The target is a DUF982 domain-containing protein from Hyphomicrobiales.

Target sequence: MNDRTFDRPVLVKNGQFLIEEIGCLADAFEFLEEWPKNRRGPIYDTAFRACQRAHDGHIPLSVARDAFAGFARSAKVLEDVSAAMPWMAGNTGRATA

Starting nanobody, numbered sequentially along the chain: QVQLVESGGGLVQAGGSLRLSCAASGRTFSDYSMGWFRQAPGKEREFVAAITRGVQIPYYADSVKGRFTISRDNAKNTVYLQMNSLKPEDTAVYYCAAGRSSTKLYSEKRYDYWGQGTQVTVSS

Predicted starting complex, target first:
Amino acid sequence: MNDRTFDRPVLVKNGQFLIEEIGCLADAFEFLEEWPKNRRGPIYDTAFRACQRAHDGHIPLSVARDAFAGFARSAKVLEDVSAAMPWMAGNTGRATA
Amino acid sequence: QVQLVESGGGLVQAGGSLRLSCAASGRTFSDYSMGWFRQAPGKEREFVAAITRGVQIPYYADSVKGRFTISRDNAKNTVYLQMNSLKPEDTAVYYCAAGRSSTKLYSEKRYDYWGQGTQVTVSS
């Protein structure tokens, strides 16, 4: 159960110009572990612990996803799905690594 | 628990096109990000293209940008690599790969399942 993917991915800015899809707990843990230590406040701690508890099977995956999205919003890296990938048809042709 | 089978490889003249397919079986295909890698004789395997599982963000190696297009069809459990303007240096065994991560998809470490590969040969 804990290796399931999020129902809705969280999109984040990584650097100034890249949009990344955070689609599972492993993605979220990696983003959090790469976050600068001097910018890890209570909202970061809440998100990290929620992801840990979801990984251990103690809370729903959706709760961890929402906690991570809250962290991303507070850190000003959260992206809107509609702005990053309008229409799921992929007709913008954007986003390259 | 996921099996991947590539198809569509073959011999093609330089400037030509091929479309590779990778059919997935097993658990839900939509849960996996998909990647294409290639290995030419005497070289290390290298990243070609990837597409995320959720919102389907494509990524490309610099050497193929503008020539190759990755896409996926979740209803058919298949990922495609459309290869246009092929060059002799594109000659390689092409591998399809699947993993649950959506980040750093240029890294082979992100992929848990791999196909057996399909040969693409571009003649001059």
């Amino acid at each position: 159960m804990n290796d399931r993917t999020f129902d809705r991915p969280v999109l984040v800015k990584n650097g100034q110009f890249l949009i990344e899809e955070i689609g599972c707990l492993a993605d979220a843990f990696e983003f959090l572990e790469e976050w600068p230590k001097n910018r890890r406040g209570p909202i970061y701690d809440t998100a990290f612990r929620a992801c840990q508890r979801a990984h251990d099977g103690h809370i729903p995956l959706s709760v961890a996803r929402d906690a991570f999205a809250g962290f991303a919003r507070s850190a000003k890296v959260l992206e809107d799905v509609s702005a990053a990938m309008p229409w799921m048809a992929g007709n913008t042709g954007r986003a390259t690594a | 628990q996921v099996q991947l089978v590539e198809s569509g490889g073959g011999l093609v003249q330089a400037g030509g096109s091929l479309r590779l397919s990778c059919a997935a079986s097993g658990r839900t295909f939509s849960d996996y990000s998909m990647g294409w890698f290639r290995q030419a004789p005497g070289k290390e395997r290298e990243f070609v293209a990837a597409i995320t599982r959720g919102v389907q963000i494509p990524y490309y190696a610099d050497s193929v940008k503008g020539r190759f297009t990755i896409s996926r069809d979740n209803a058919k459990n298949t990922v495609y690599l459309q290869m246009n303007s092929l060059k002799p240096e594109d000659t390689a065994v092409y591998y399809c790969a699947a993993g649950r991560s959506s980040t750093k998809l240029y890294s082979e470490k992100r992929y848990d399942y791999w196909g057996q590969g399909t040969q693409v040969t571009v003649s001059s």

The structures and outcomes described here are computed by a model, so they are plausible but have not been measured.

What does T52N do in the nanobody's CDR2?

Result: The variant ranks worse. T52 hydrogen-bonds to the target's E21 and rests against it. Asparagine can also hydrogen-bond, but its different shape may not suit the spot, and the model cannot place this variant reliably.

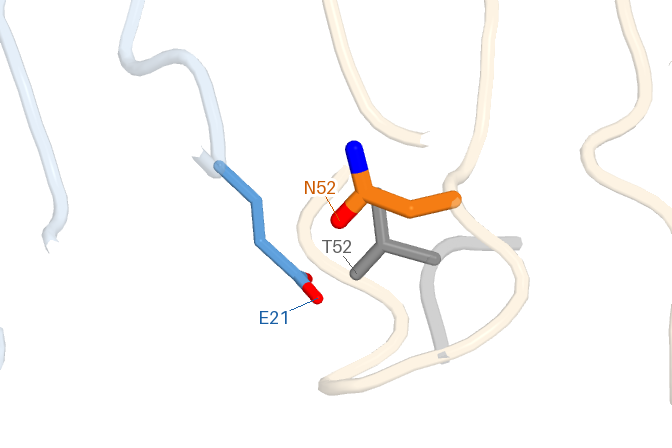
T52N beside target E21, with the old side chain gray, the new one orange and target residues blue. Throughout, dashed lines are the polar contacts of just the one model drawn; the discussion ignores those that don't recur across predictions.

How does S102L fare in CDR3?

Result: It is predicted to be harmful. S102 lies against the target's E21 and hydrogen-bonds to it, while its backbone bonds to target D27. Leucine adds bulk and removes the hydroxyl, and the docking becomes uncertain.

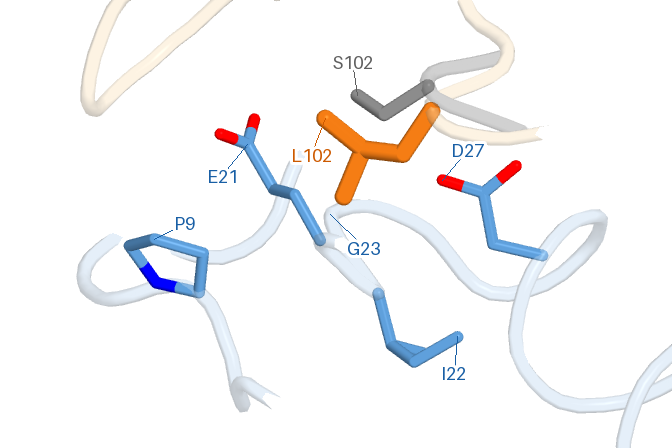
S102L, laid onto the earlier pose, near target E21 and D27.

What about P58I in CDR2?

Result: This comes out behind in the prediction. P58 only grazes the target's R94 and A95, so contacts hardly explain why the pose becomes unreliable. Proline's rigidity may help shape the loop.

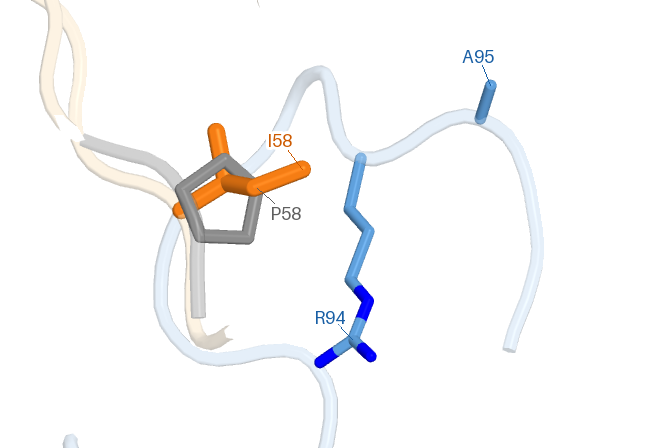
P58I near target R94 and A95.

How does S102Y compare?

Result: It ranks worse, with no dependable placement. Tyrosine has a hydroxyl, but at the end of a large ring, probably too far out to replace serine's bond to target E21.

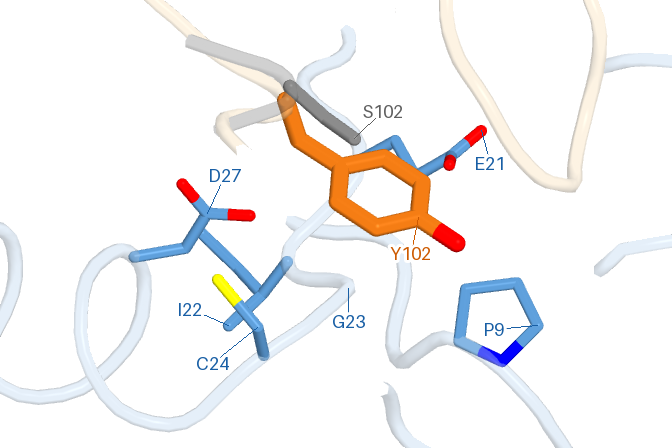
S102Y, laid onto the earlier pose, near target E21 and D27.

And S102T?

Result: The substitution is predicted to be harmful. Threonine keeps a hydroxyl close to the backbone, yet the model is unsure of the complex. Even one extra methyl may be too much beside target E21 and D27.

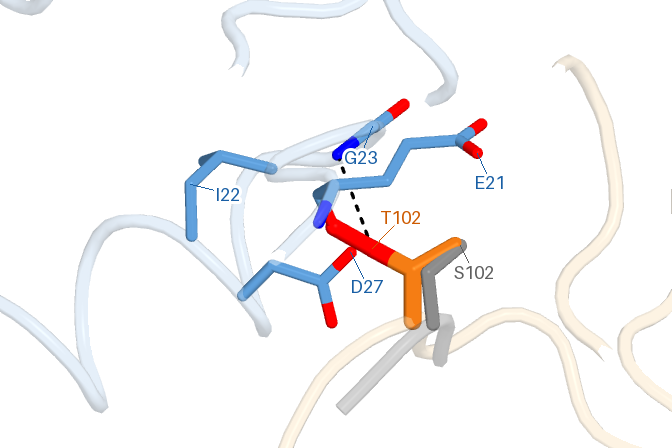
S102T near target E21 and D27.

What happens with P58T?

Result: The variant falls behind in the prediction. A polar replacement leaves the pose as doubtful as isoleucine does, again suggesting that proline matters for loop shape more than for its light touch on the target.

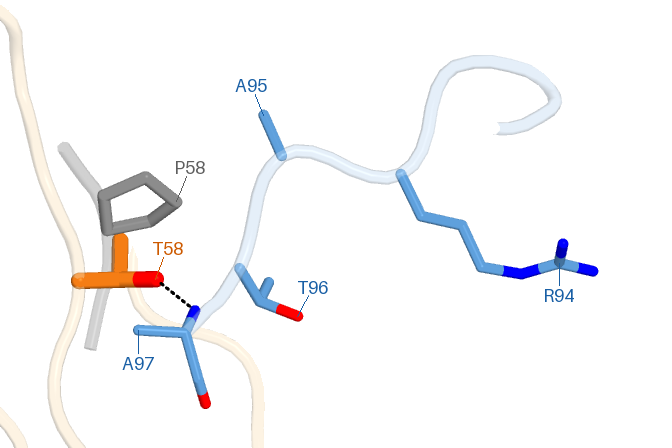
P58T near target R94 through A97.

What do P58L, Y59I and K104S do together?

Result: They rank worse, and no trustworthy pose emerges. Besides replacing the proline, they remove the Y59 side chain, which hydrogen-bonds to the backbone of target I19, and the K104 charge, which pairs with target E30 and E34. The blame cannot be assigned to any one substitution.

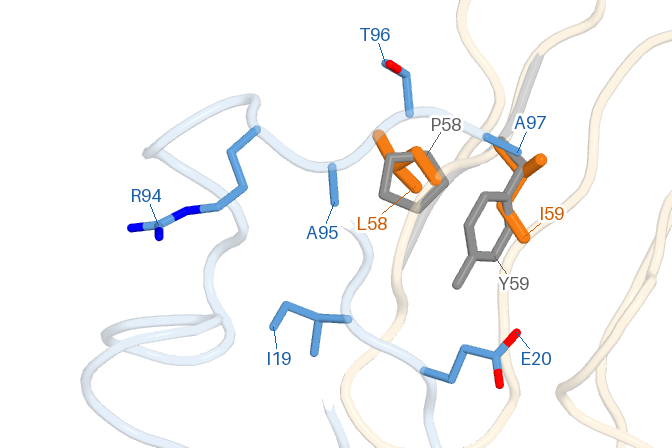
Y59I and P58L, laid onto the earlier pose, near target I19, E20 and R94 through A97.

How does R53L fare in CDR2?

Result: It is predicted to be harmful. R53 lies against the target's T5 and G23 and hydrogen-bonds to the G23 backbone. Leucine's branched, nonpolar side chain may fit poorly there, and the variant is not placed with any certainty.

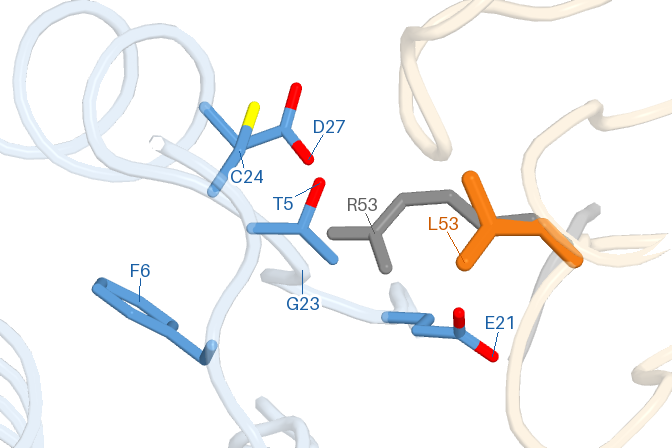
R53L near target T5, E21 and G23.

What about R110K in CDR3?

Result: The variant ranks far better and replaces the starting design as the current lead. Both arginine and lysine form a salt bridge with the target's E30, so the contacts do not explain the large gain. The shorter lysine may simply fit more easily.

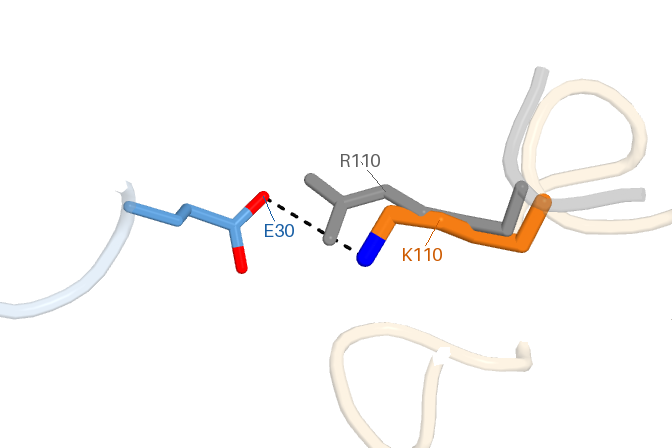
R110K beside target E30.

What does R53A do to the current lead?

Result: It is predicted to be harmless, ranking about the same, and is not kept. Alanine gives up the contacts with target T5 and G23 and only brushes E21. Those contacts appear dispensable, so leucine's earlier setback may reflect its own shape, though it was tried before R110K.

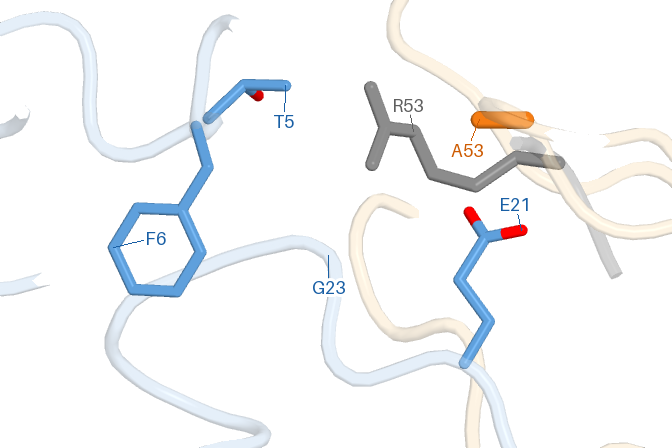
R53A near target T5, E21 and G23.

How does S101T compare in CDR3?

Result: It comes out ahead in the prediction and is carried forward. Serine's hydrogen bond to target D27 gives way to faint contacts with C24, A26 and D27. These hardly account for the gain, although the branched threonine might steady the loop.

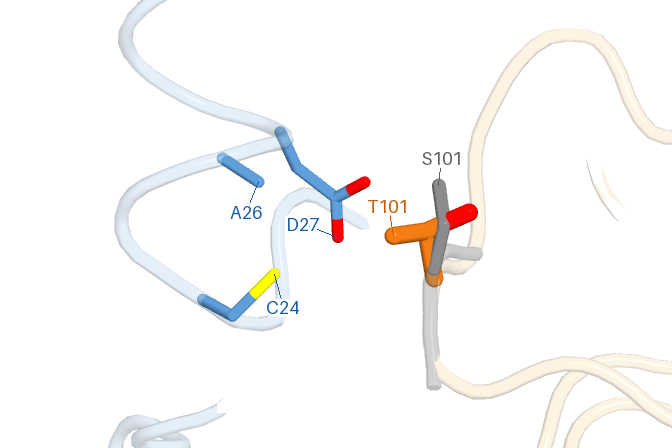
S101T near target C24, A26 and D27.

What happens with T52I?

Result: It ranks far worse, and the docking becomes unreliable. Isoleucine is branched like threonine but cannot donate a hydrogen bond to target E21. Taken with T52N, this suggests the position needs both threonine's compact shape and its hydroxyl.

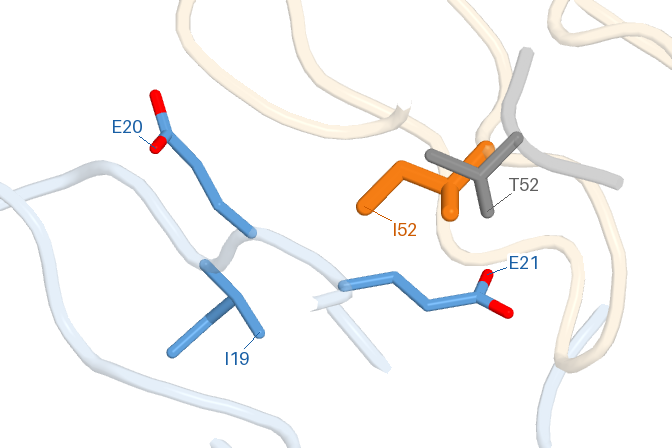
T52I near target I19, E20 and E21.

What does V55Y do in CDR2?

Result: It is predicted to be helpful and joins the current lead. Valine's only contact at this stage is a backbone hydrogen bond to target E21. Tyrosine keeps that, adds one to the backbone of target P9, and settles against P9, L11, E21, V81 and M88. Elsewhere, binder R53 gains contact with target G23, while binder R100 loses a salt bridge to target D3. Covering a largely hydrophobic patch probably outweighs that loss.

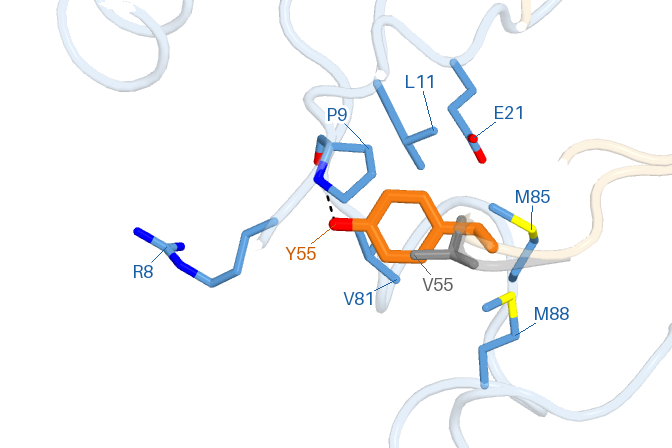
V55Y among target P9, L11, E21, V81 and M88.

What do R53A, I57L and T103K do together?

Result: The combination ranks better and becomes the current lead, with a shifted pose. In CDR2, A53 again gives up target T5 and G23, while L57 extends isoleucine's contact with target M85 to the hydrophobic I19 and W87.

In CDR3, T103 touches target E20 and D27 and hydrogen-bonds to D27 and E30. K103 instead forms salt bridges with E20 and E34, lies along I22, D27, E30 and F31, and bonds to D27 through its backbone. Binder K104 also picks up a salt bridge with E30. Lysine's long chain and positive tip seem well matched to this acidic surface, but no single substitution can take the credit.

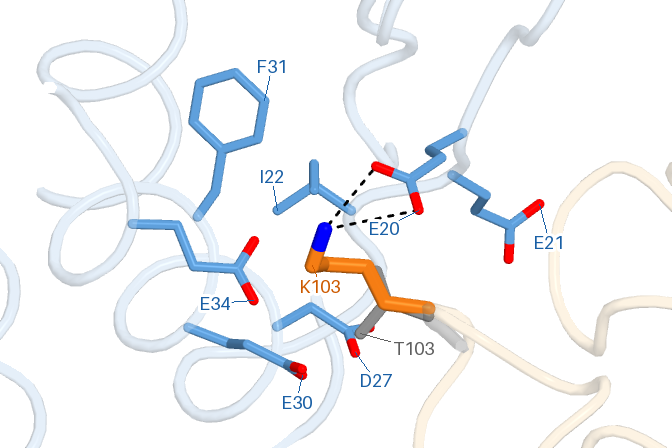
T103K among target E20, I22, D27, E30, F31 and E34.

How does Y59N fare in CDR2?

Result: It comes out behind in the prediction. Tyrosine rests on target L18 and hydrogen-bonds to the I19 backbone. Asparagine, probably too short to reach, keeps no consistent contact with the target.

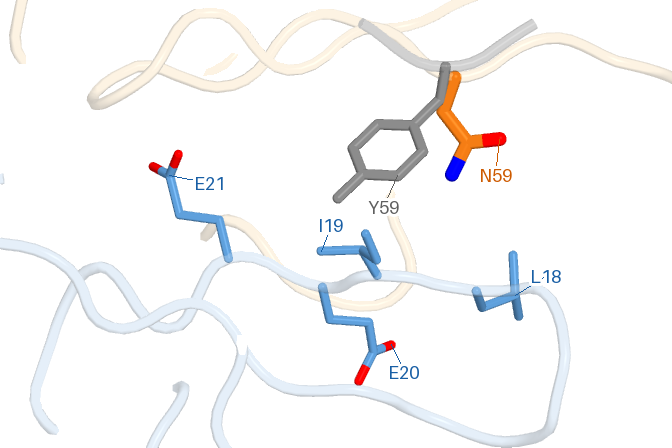
Y59N near target L18 and I19.

What about S102G?

Result: The variant ranks far worse. Glycine keeps the backbone bond to target D27, but serine's hydrogen bond and packing with E21 give way to a bond between backbones. Binder T101 gains a hydrogen bond to D27 but loses touch with C24, L57 leaves target I19, and K103 loses its backbone bond to D27. With larger residues also faring poorly, serine seems to supply a hydroxyl at just the right size.

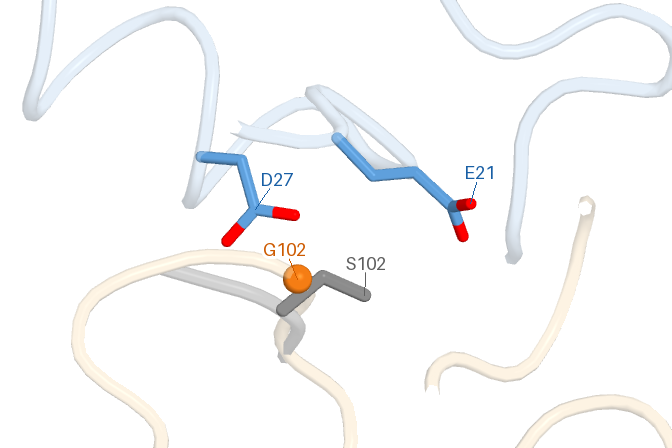
S102G beside target E21 and D27.

The best design overall carries R53A, V55Y, I57L, S101T, T103K and R110K. It ranks far better than the starting nanobody, and its interface is predicted with confidence.

Its sequence is: QVQLVESGGGLVQAGGSLRLSCAASGRTFSDYSMGWFRQAPGKEREFVAAITAGYQLPYYADSVKGRFTISRDNAKNTVYLQMNSLKPEDTAVYYCAAGRTSKKLYSEKKYDYWGQGTQVTVSS

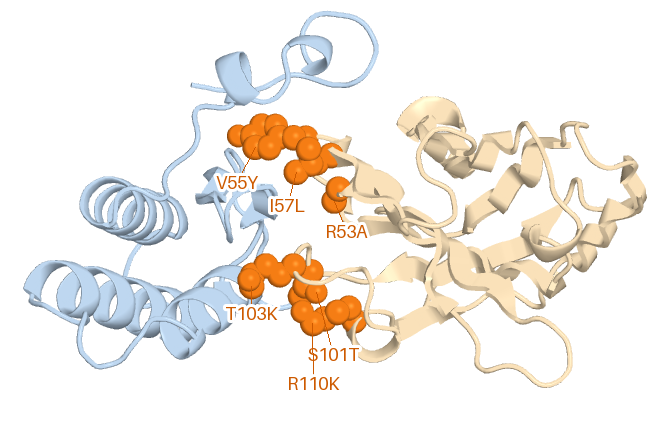
The final complex, with the target pale blue, the binder pale orange and the side chains that differ from the start as orange spheres.

The predictions favor a binder that holds the target's E21 with small hydroxyl side chains, T52 and S102, supported by backbone bonds from G54 and Y55. They favor covering the nearby hydrophobic surface: Y55 on target P9, L11, V81, M85 and M88, L57 on I19, M85 and W87, and Y59 on L18, with its hydrogen bond to the I19 backbone. In CDR3, they favor T101 against target C24 and lysines at 103, 104 and 110 facing the acidic E20, E30 and E34, although L57 and K103 were only tried within a combination.

The changes to avoid, by these predictions, are swapping T52 or S102 even for similar residues, shortening Y59, replacing P58 despite its slight contact, and placing leucine at 53, where alanine is enough.